The target was the hydrogenase assembly protein HypC from candidate division MSBL1.

Target sequence: MCLAIPGKIIEVEGNKAVADFKGLEKGVRIDPLGEGVEPGDYILSHAGFAIQSIPEEEAQKTLDKFDEILKEGPEVAVG

Starting antibody Fv, numbered sequentially along VH and along VL: VH: QVQLQQSGAELMKPGASVKISCKATGYTLAEYLQEWVKQRPGHGLEWIGEINAFIKYENYNEKFKGKATFTADTSSNTAYMQLSSLTSEDSAVYYCARDNVGKLNAMDYWGQGTSVTVSS VL: DIKMTQSPSSMYASLGERVTITCKASQDISKWYSWFQQKPGKSPKTLIYRSSSLSDGVPSRFSGSGSGQDYSLTISSLEYEDMGIYYCLQGKKYPYTFGSGTKLEIK

Here is the predicted structure of the unmutated complex.
């Protein structure tokens, strides 16, 4: 099972966005998701492309799991 | 040590087609955007378009639609651009470049260029 | 298409001098622009991306600034190796477009 860090969209401009991946801001291309991506939306990305929109509830569960991993020690799942 | 190694110079006749290769080392081609750029003496640089083969994404400058076609072979980590129906206007140096979307760093690494000369 | 008006088209400067090259976009491109250096016989090399961020391995004497439609590249103290042609690029709106270039020569 592969656990990916969801990105929270911070800023959108055209087909480009900035998303926050647990404190790490990265550029993403939102072309694959089409129209309607807004700040606050959660996405999964691959190769810098937002490939899936996910519900906030699902995103938060995943983020909570990463928080638990970080509390238990430096087993790093960055990137 | 990211490198983009392009195929060698081509001398072509009008009406022919040419395929330029761009082999990436030091990174996985499918994980980035590949850009293609044309440079003619005295005309500066022109963006041709971009491709990501993994998500099957291509975007062409309207000026080059029908002229340029992008492909990629992920198993050889190589991108290609084909130019069709060559004319003297297509004589130029062509570059591939990597787009680092995560850093919002367009064209952070460039190939060495491929010279295409179309004779009459 | 967004037109990038780059100036000057060429210039001479002495070693150690401060050099500024400008690029004006025909519309607001925010921070979606880059600067490239092309030395004679070589491919372009990215110097600055996202308006002011230095690419890896680029000397700190290079800096980028600007906003909206007006952008500049500054070389704080010119070195002999800085001779070449400099291009700006806007990456906000398709098609991506380059400035026409500035040839920098050392006198």
């Amino acid at each position: 099972m592969c656990l990916a860090i969801p990105g929270k969209i911070i800023e959108v401009e055209g087909n480009k966005a900035v998303a926050d991946f647990k404190g790490l801001e990265k550029g993403v291309r939102i072309d694959p998701l089409g129209e309607g991506v807004e700040p606050g939306d959660y996405i999964l990305s691959h190769a810098g492309f937002a490939i899936q929109s996910i519900p906030e509830e699902e995103a938060q569960k995943t983020l909570d799991k990463f928080d638990e991993i970080l509390k238990e020690g430096p087993e790093v799942a960055v990137g | 040590q990211v490198q983009l190694q392009q195929s060698g110079a081509e001398l072509m006749k009008p009406g022919a087609s040419v395929k330029i290769s761009c082999k990436a080392t030091g990174y996985t081609l499918a994980e980035y955007l590949q850009e293609w750029v044309k440079q003619r003496p005295g005309h500066g640089l022109e963006w041709i378009g971009e491709i990501n083969a993994f998500i099957k994404y291509e975007n062409y400058n309207e000026k080059f639609k029908g002229k340029a076609t992008f492909t990629a072979d992920t198993s050889s980590n190589t991108a290609y651009m084909q130019l069709s129906s060559l004319t003297s206007e297509d004589s130029a140096v062509y570059y591939c470049a990597r787009d680092n979307v995560g850093k919002l760093n367009a064209m952070d690494y460039w190939g060495q260029g491929t010279s295409v000369t179309v004779s009459s | 298409d967004i037109k990038m008006t780059q100036s000057p088209s060429s210039m001479y400067a002495s070693l150690g001098e401060r050099v500024t090259i400008t690029c004006k976009a025909s519309q607001d491109i925010s921070k979606w622009y880059s600067w490239f250096q092309q030395k004679p016989g070589k491919s372009p090399k990215t110097l600055i991306y996202r308006s002011s961020s230095l690419s890896d391995g680029v000397p700190s004497r290079f800096s980028g600034s600007g906003s909206g439609q007006d952008y500049s590249l500054t070389i704080s103290s010119l070195e002999y190796e800085d001779m070449g042609i400099y291009y700006c690029l806007q990456g906000k709106k398709y098609p991506y477009t380059f400035g026409s270039g500035t040839k920098l020569e050392i006198k």

All structures, and every gain, loss or lack of change described here, were computed rather than measured.

The first step combined VL Lys31→Ile with VL Tyr96→Phe. Lys31, in CDR-L1, formed a salt bridge with target Glu11, while Tyr96, in CDR-L3, only grazed target Lys16 and Arg29. The variant was a poorer predicted binder, and the starting design remained the baseline. No reliable binding geometry emerged. Both substitutions removed polar groups facing charged residues, which may explain the loss.

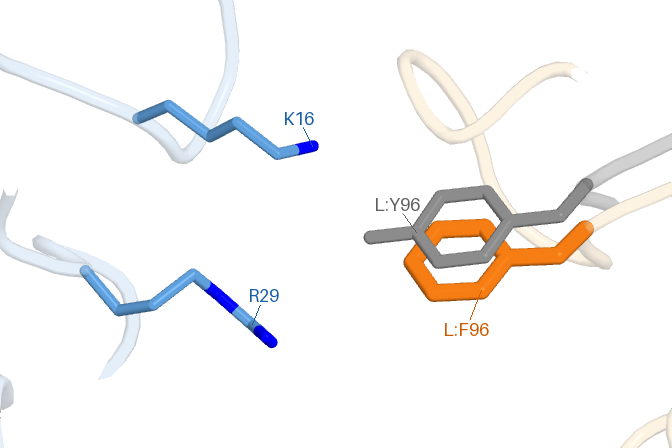
VL Tyr96→Phe is shown with target Lys16 and Arg29, with the old side chain in gray, the new one in orange and target residues in blue. Only one of the repeated predictions is pictured each time, with dashes for its possible hydrogen bonds; only those that persist from model to model count as bonds in the text.

The second step introduced VH Asn52→Lys, VH Leu104→Thr and VL Ser30→His. Asn52 in CDR-H2 rested against target Phe49, Leu104 in CDR-H3 lay against target Gly27, and Ser30 in CDR-L1 brushed target Glu13. Predicted affinity was much lower. The complex could not be modelled with confidence, but a long, charged lysine beside the Phe49 ring and a smaller, more polar residue over Gly27 were both plausible liabilities.

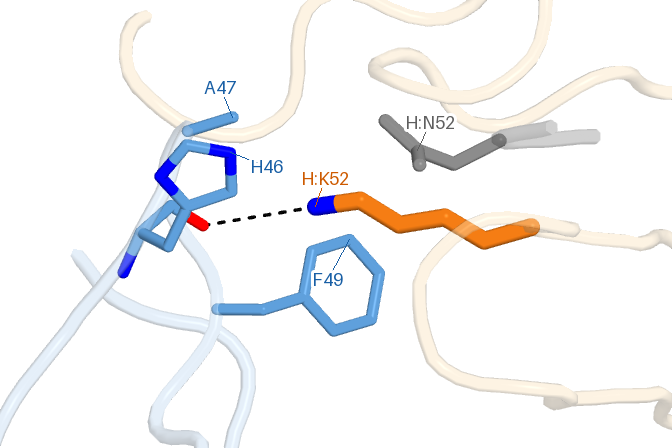
VH Asn52→Lys is shown with target His46, Ala47 and Phe49.

Next came VH Tyr57→Phe and VH Val101→Ile. Tyr57 in CDR-H2 hydrogen-bonded to target Arg29 and Asp31 and packed against Asp31 and Phe49. Val101 in CDR-H3 contacted target Val28, Arg29 and Gly48. This pair scored above the baseline and replaced it. Phe57 retained the packing without the hydrogen bonds, and Ile101 extended its reach to Phe49, although VH Leu33 lost contact with that ring. Nonpolar coverage around Phe49 may have mattered more than the tyrosine hydroxyl.

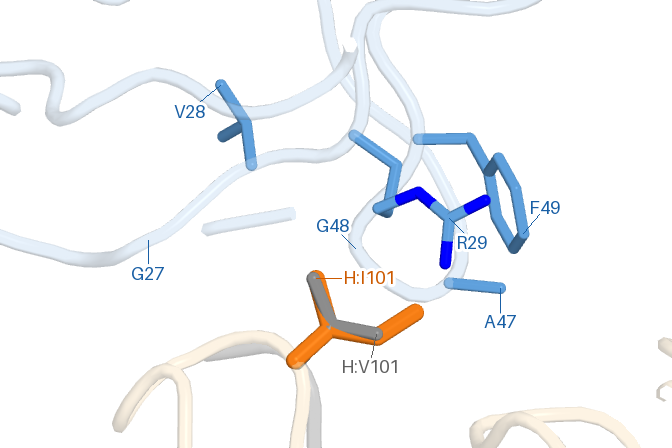
VH Val101→Ile is shown with target Gly27 to Arg29 and Ala47 to Phe49.

The fourth step tested VH Ile101→Trp with VL Tyr94→Trp. Ile101 sat among target Val28, Arg29, Gly48 and Phe49, and Tyr94 in CDR-L3 hydrogen-bonded to target Asn15 and Arg29. The combination was predicted to be very harmful, and its placement on the target was uncertain. Two bulky indole rings converging on Arg29 may have overcrowded the site.

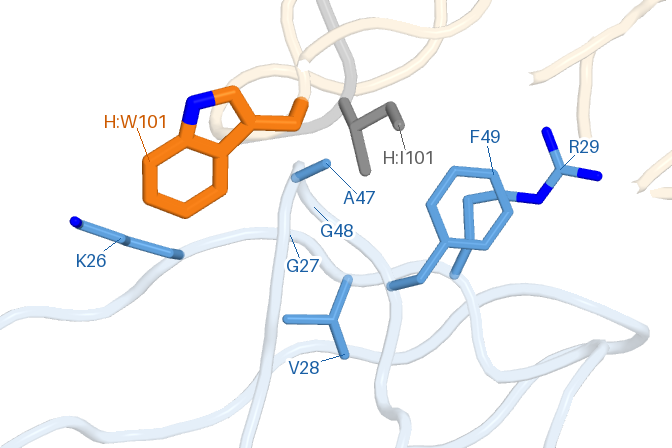
VH Ile101→Trp is shown with target Lys26 to Arg29 and Ala47 to Phe49.

In the fifth step, VH Glu50→Arg accompanied VH Leu104→Phe. Glu50 in CDR-H2 formed a salt bridge with target Arg29, and Leu104 lay against target Lys16 and Gly27. The result scored far below the baseline, with no dependable model of the complex. Charge reversal was the likeliest cause, since it would turn attraction to Arg29 into repulsion, though the larger ring at VH 104 could also have contributed.

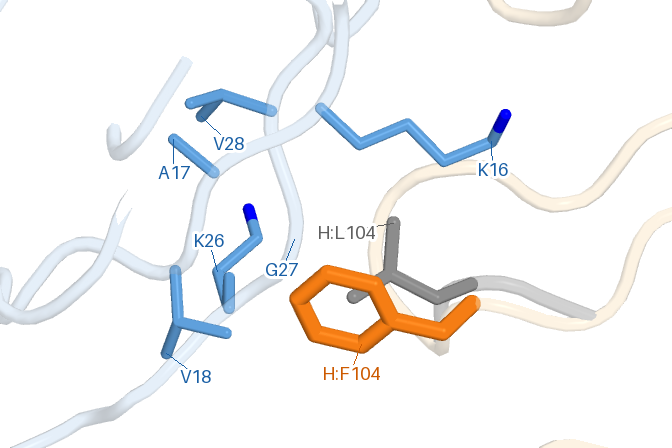
VH Leu104→Phe is shown near target Lys16, Val18 and Gly27, with the variant overlaid on the earlier design's pose.

The sixth step comprised VH Phe54→His, VH Leu104→Tyr and VL Ser30→Lys. Phe54 in CDR-H2 packed against target His46, Leu104 touched target Lys16 and Gly27, and Ser30 now hydrogen-bonded to target Glu13. Predicted affinity fell. His54 stayed on His46, Tyr104 contacted target Val18, Lys26 and Gly27, and Lys30 only skimmed target Glu11. Despite some new packing elsewhere, VL Lys31 lost its salt bridge to Glu11 and VL Trp32 let go of Glu13. A looser hold on these acidic residues probably outweighed the gains.

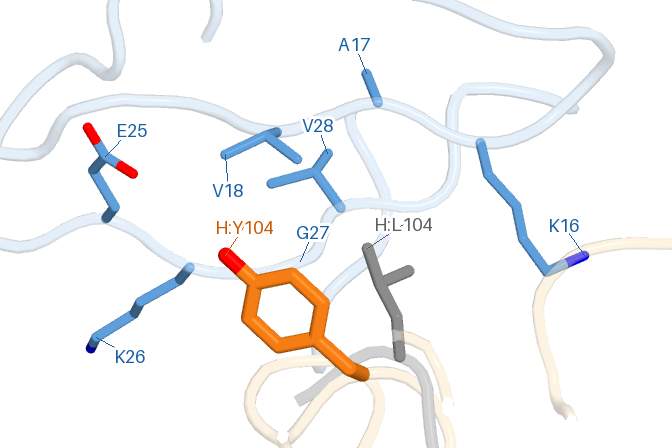
VH Leu104→Tyr is shown with target Lys16 to Val18 and Glu25 to Val28.

The seventh step replaced two aromatic residues, through VH Phe54→Asn and VL Trp32→Ala. Phe54 lay against target His46, while Trp32 in CDR-L1 hydrogen-bonded to target Glu13 and packed against Glu13 and Lys16. The variant was a better predicted binder and became the baseline. Asn54 contacted target Ala47, and Ala32 made no persistent contact. VH Leu33 settled against target Arg29 and Phe49, and VL Arg50 gained a salt bridge to target Glu11. However, VL Ser30 and Lys92 lost polar bonds to Glu13, as did VL Tyr96 to Lys16. Removing bulk may have let the Fv seat more favorably, but the contacts did not clearly explain the gain.

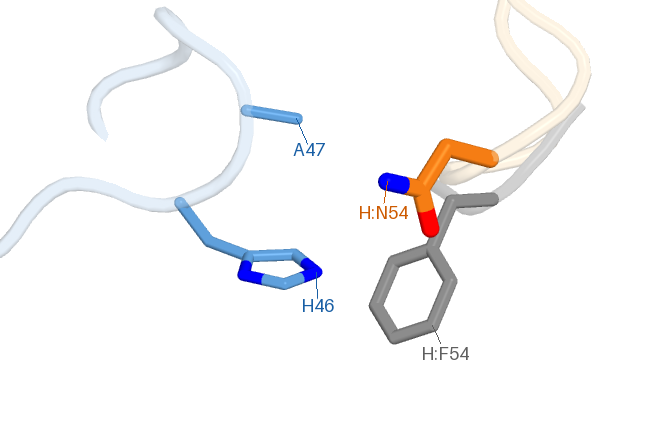
VH Phe54→Asn is shown with target His46 and Ala47.

VH Leu33→Ile and VH Asn52→Trp were then tried together. Leu33 in CDR-H1 packed against target Arg29 and Phe49, and Asn52 also bordered Phe49. This design scored well below the baseline and could not be placed reliably. Tryptophan may have been too large for the space beside Phe49, although the altered branching at VH 33 was not tested separately.

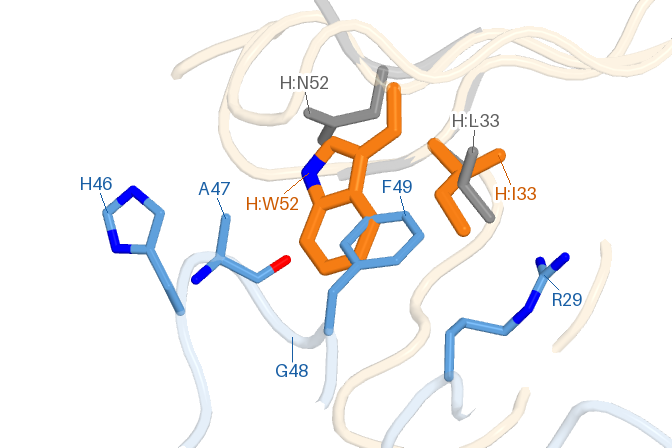
VH Asn52→Trp and VH Leu33→Ile are shown with target Arg29 and His46 to Phe49, with the variant overlaid on the earlier design's pose.

The ninth step paired VH Leu33→Gly with VL Gly91→Asp. Leu33 touched target Arg29 and Phe49, and Gly91 in CDR-L3 used its backbone to hydrogen-bond to target Lys16. Together the substitutions were predicted to be harmless but no real improvement, so the baseline was retained. Gly33 had no stable contact, Asp91 formed a salt bridge with Lys16, and VL Lys31 lost its bridge to target Glu11. The new charge pair may have offset the losses, or the Leu33 packing may have contributed little.

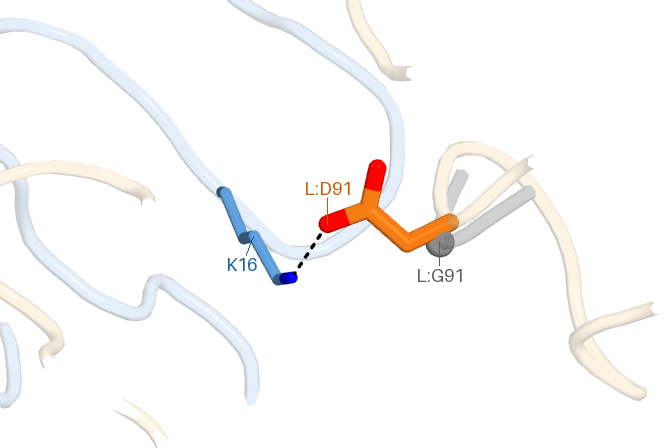
VL Gly91→Asp is shown with target Lys16.

The tenth step made VH Leu33→Pro and VH Asn52→Arg. Both original residues flanked target Phe49, with Leu33 also reaching target Arg29. The variant was a much poorer predicted binder, and no trustworthy complex was obtained. Arginine, like lysine and tryptophan before it, may have been too big for VH 52, and it added positive charge in the region of Arg29. Proline could also have distorted the CDR-H1 backbone.

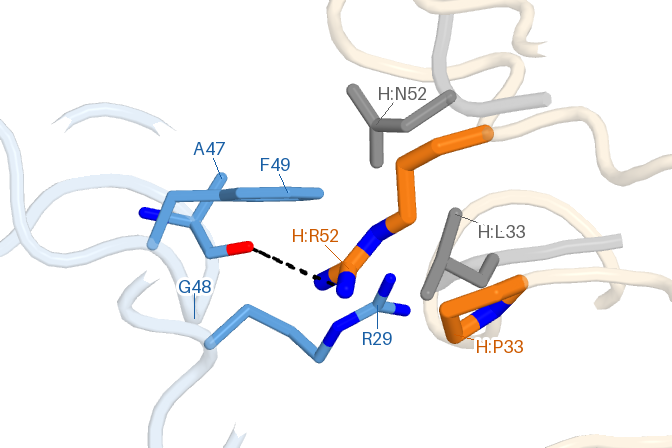
VH Asn52→Arg and VH Leu33→Pro are shown with target Arg29 and Ala47 to Phe49.

The eleventh step joined VH Asn52→Val, at a residue touching target Phe49, with VL Lys31→Arg, at the salt bridge to target Glu11. Predicted affinity was lower than that of the baseline. Val52 still contacted Phe49, but VH Leu33 came away from target Arg29 and Phe49, and VH Asn54 from target Ala47. Arg31 made only glancing contact with Glu11 and Glu13. Similar size or charge was apparently not enough to preserve the local geometry.

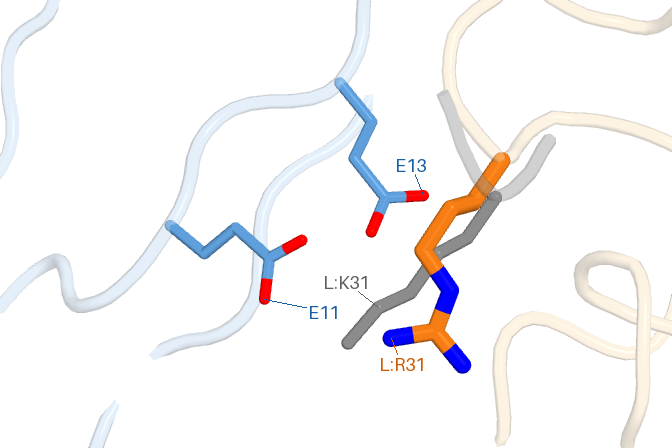
VL Lys31→Arg is shown with target Glu11 and Glu13.

In the twelfth step, VL Lys31→Arg was combined with VH Glu31→Val and VH Ile55→Tyr. Lys31 paired with target Glu11, Glu31 in CDR-H1 lay just within reach of target Ala47, and Ile55 in CDR-H2 packed against target Phe49. The set was predicted to be harmful. The Fv shifted on the target, with Tyr55 contacting Pro32 and Phe49 and Val31 remaining marginal. Arg31 bridged to target Glu11 and Glu25, and VL Arg50 and Lys92 also gained salt bridges. However, VH Phe57 left Phe49, VH Asn54 left Ala47, and VH Leu104 moved from target Lys16 to Val18. The added charge pairs seemingly did not compensate for the disturbed packing.

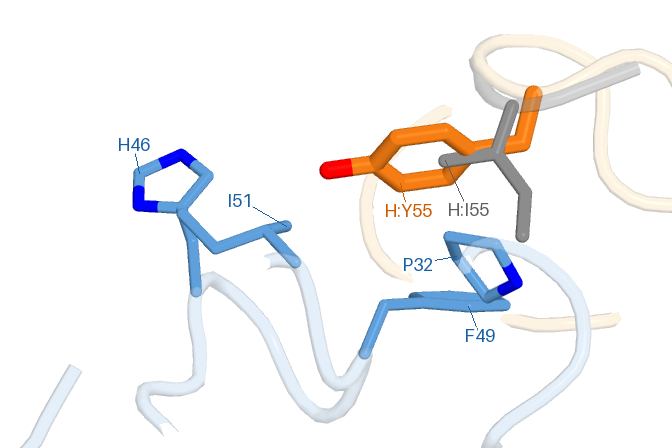
VH Ile55→Tyr is shown with target Pro32, His46, Phe49 and Ile51, with the old binder overlaid on the new pose.

The thirteenth step brought together VH Glu50→Lys, VH Gly102→Phe and VH Leu104→Phe. Glu50 paired with target Arg29, Gly102 in CDR-H3 formed a backbone-to-backbone hydrogen bond with target Gly27, and Leu104 packed against Gly27 and target Lys16. Predicted affinity dropped sharply, and the binding mode was unresolved. A positive residue again faced Arg29, and the added rings may have kept CDR-H3 from approaching the target backbone.

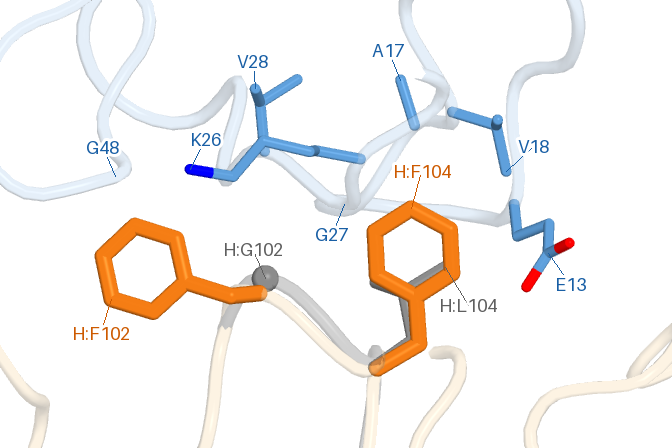
VH Leu104→Phe and VH Gly102→Phe are shown near target Val18, Lys26 and Gly27, with the variant overlaid on the earlier design's pose.

VH Leu33→Val and VH Ile101→Tyr followed. Both original residues contacted target Arg29 and Phe49, and Ile101 also touched target Val28 and Gly48. The variant scored below the baseline. Val33 kept only Phe49, while Tyr101 gave up Val28 and Phe49, reached target Lys16 and hydrogen-bonded to the target Ala47 backbone. VH Asp99 gained a salt bridge to Lys16, but VL Gly91 lost its hydrogen bond there, and VH Glu50 approached the like-charged target Asp31. Together with the tryptophan result, this suggested that VH 101 suited an aliphatic side chain better than a large ring.

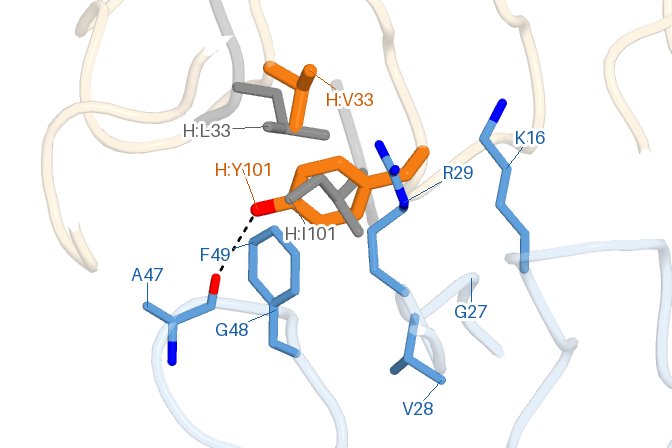
VH Ile101→Tyr and VH Leu33→Val are shown with target Lys16, Gly27 to Arg29 and Ala47 to Phe49.

The fifteenth step examined VH Ile55→Ala and VL Tyr94→Gln. Ile55 rested on target Phe49, and Tyr94 hydrogen-bonded to target Asn15, Arg29 and Asp31. Predicted affinity was essentially unchanged, and the baseline stood. Ala55 still touched Phe49, whereas Gln94 only brushed Asn15 and Arg29. VH Phe57 gained packing against Arg29 and target Pro32, VH Asn54 lost target Ala47, and VH Glu50 lay close to Asp31. The Tyr94 hydrogen bonds thus appeared dispensable, perhaps because other packing compensated.

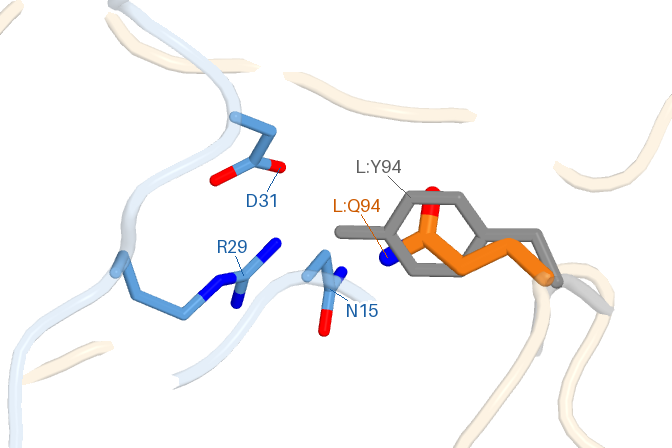
VL Tyr94→Gln is shown with target Asn15, Arg29 and Asp31.

The sixteenth step introduced VL Ala32→Gln, VL Lys92→Phe and VL Tyr94→Pro. Ala32 had no lasting contact, Lys92 in CDR-L3 grazed target Gly14 and Asn15, and Tyr94 hydrogen-bonded to target Asn15, Arg29 and Asp31. The combination was predicted to be helpful and was adopted. Gln32 hydrogen-bonded to target Glu13 and packed against Glu13 and Lys16, restoring the contacts of the original tryptophan with less bulk. Phe92 covered Glu13 and Gly14 and formed a backbone-to-backbone hydrogen bond with Asn15, against which Pro94 packed. VL Ser30 gained contact with Glu13 and VH Ile55 with target His46, although VH Glu50 sat near Asp31. A closer fit around the Gly14–Asn15 loop probably accounted for the gain, but no substitution could be credited individually.

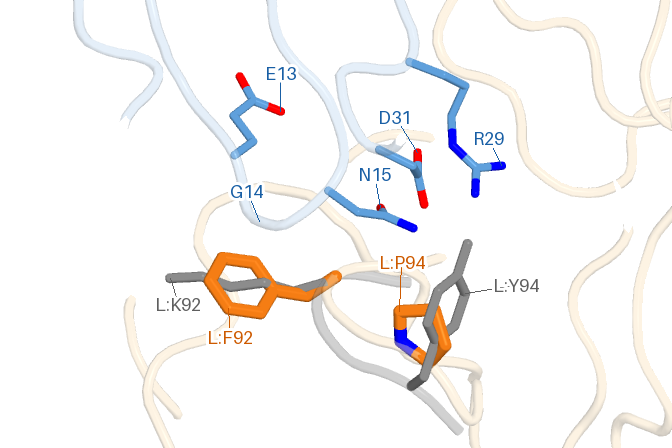
VL Lys92→Phe and VL Tyr94→Pro are shown with target Glu13, Gly14, Asn15, Arg29 and Asp31.

This design was the best overall, with a confidently modelled interface and a predicted affinity far above that of the starting Fv. It carried VH Phe54→Asn, Tyr57→Phe and Val101→Ile, and VL Trp32→Gln, Lys92→Phe and Tyr94→Pro.

Final sequence: VH: QVQLQQSGAELMKPGASVKISCKATGYTLAEYLQEWVKQRPGHGLEWIGEINANIKFENYNEKFKGKATFTADTSSNTAYMQLSSLTSEDSAVYYCARDNIGKLNAMDYWGQGTSVTVSS VL: DIKMTQSPSSMYASLGERVTITCKASQDISKQYSWFQQKPGKSPKTLIYRSSSLSDGVPSRFSGSGSGQDYSLTISSLEYEDMGIYYCLQGFKPPYTFGSGTKLEIK

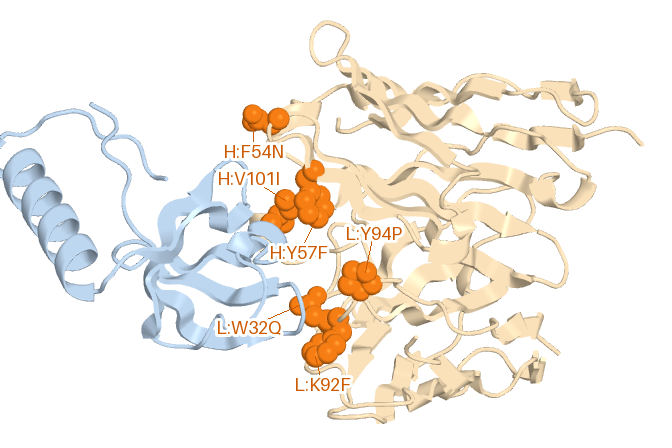
The whole final complex is shown with the target in pale blue, the binder in pale orange and the side chains that differ from the start as orange spheres.

Because substitutions were always combined, preferences at single positions remained inferences. The predictions favored close, largely nonpolar packing around target Phe49, supplied by VH Phe57 and Ile101 alongside a compact Asn52. VH Leu33 and Ile55 also contributed contacts, but could be shortened in neutral variants. Target Arg29 was best met by an acidic VH Glu50, and target Gly27 by the backbone of VH Gly102 with Leu104 beside it.

In VL, the predictions favored Lys31 and Arg50 facing target Glu11 and Glu13, a slender polar Gln32 against Glu13 and Lys16, and Phe92 and Pro94 against the Gly14–Asn15 loop, with Tyr96 hydrogen-bonding to Asn15, Lys16 and Arg29. They disfavored variants with positive charge at VH 50, large side chains at VH 52, aromatic rings at VH 101, 102 or 104, or a replacement for VL Lys31. Overall, they favored a snug fit over added bulk or extra salt bridges gained at the expense of packing.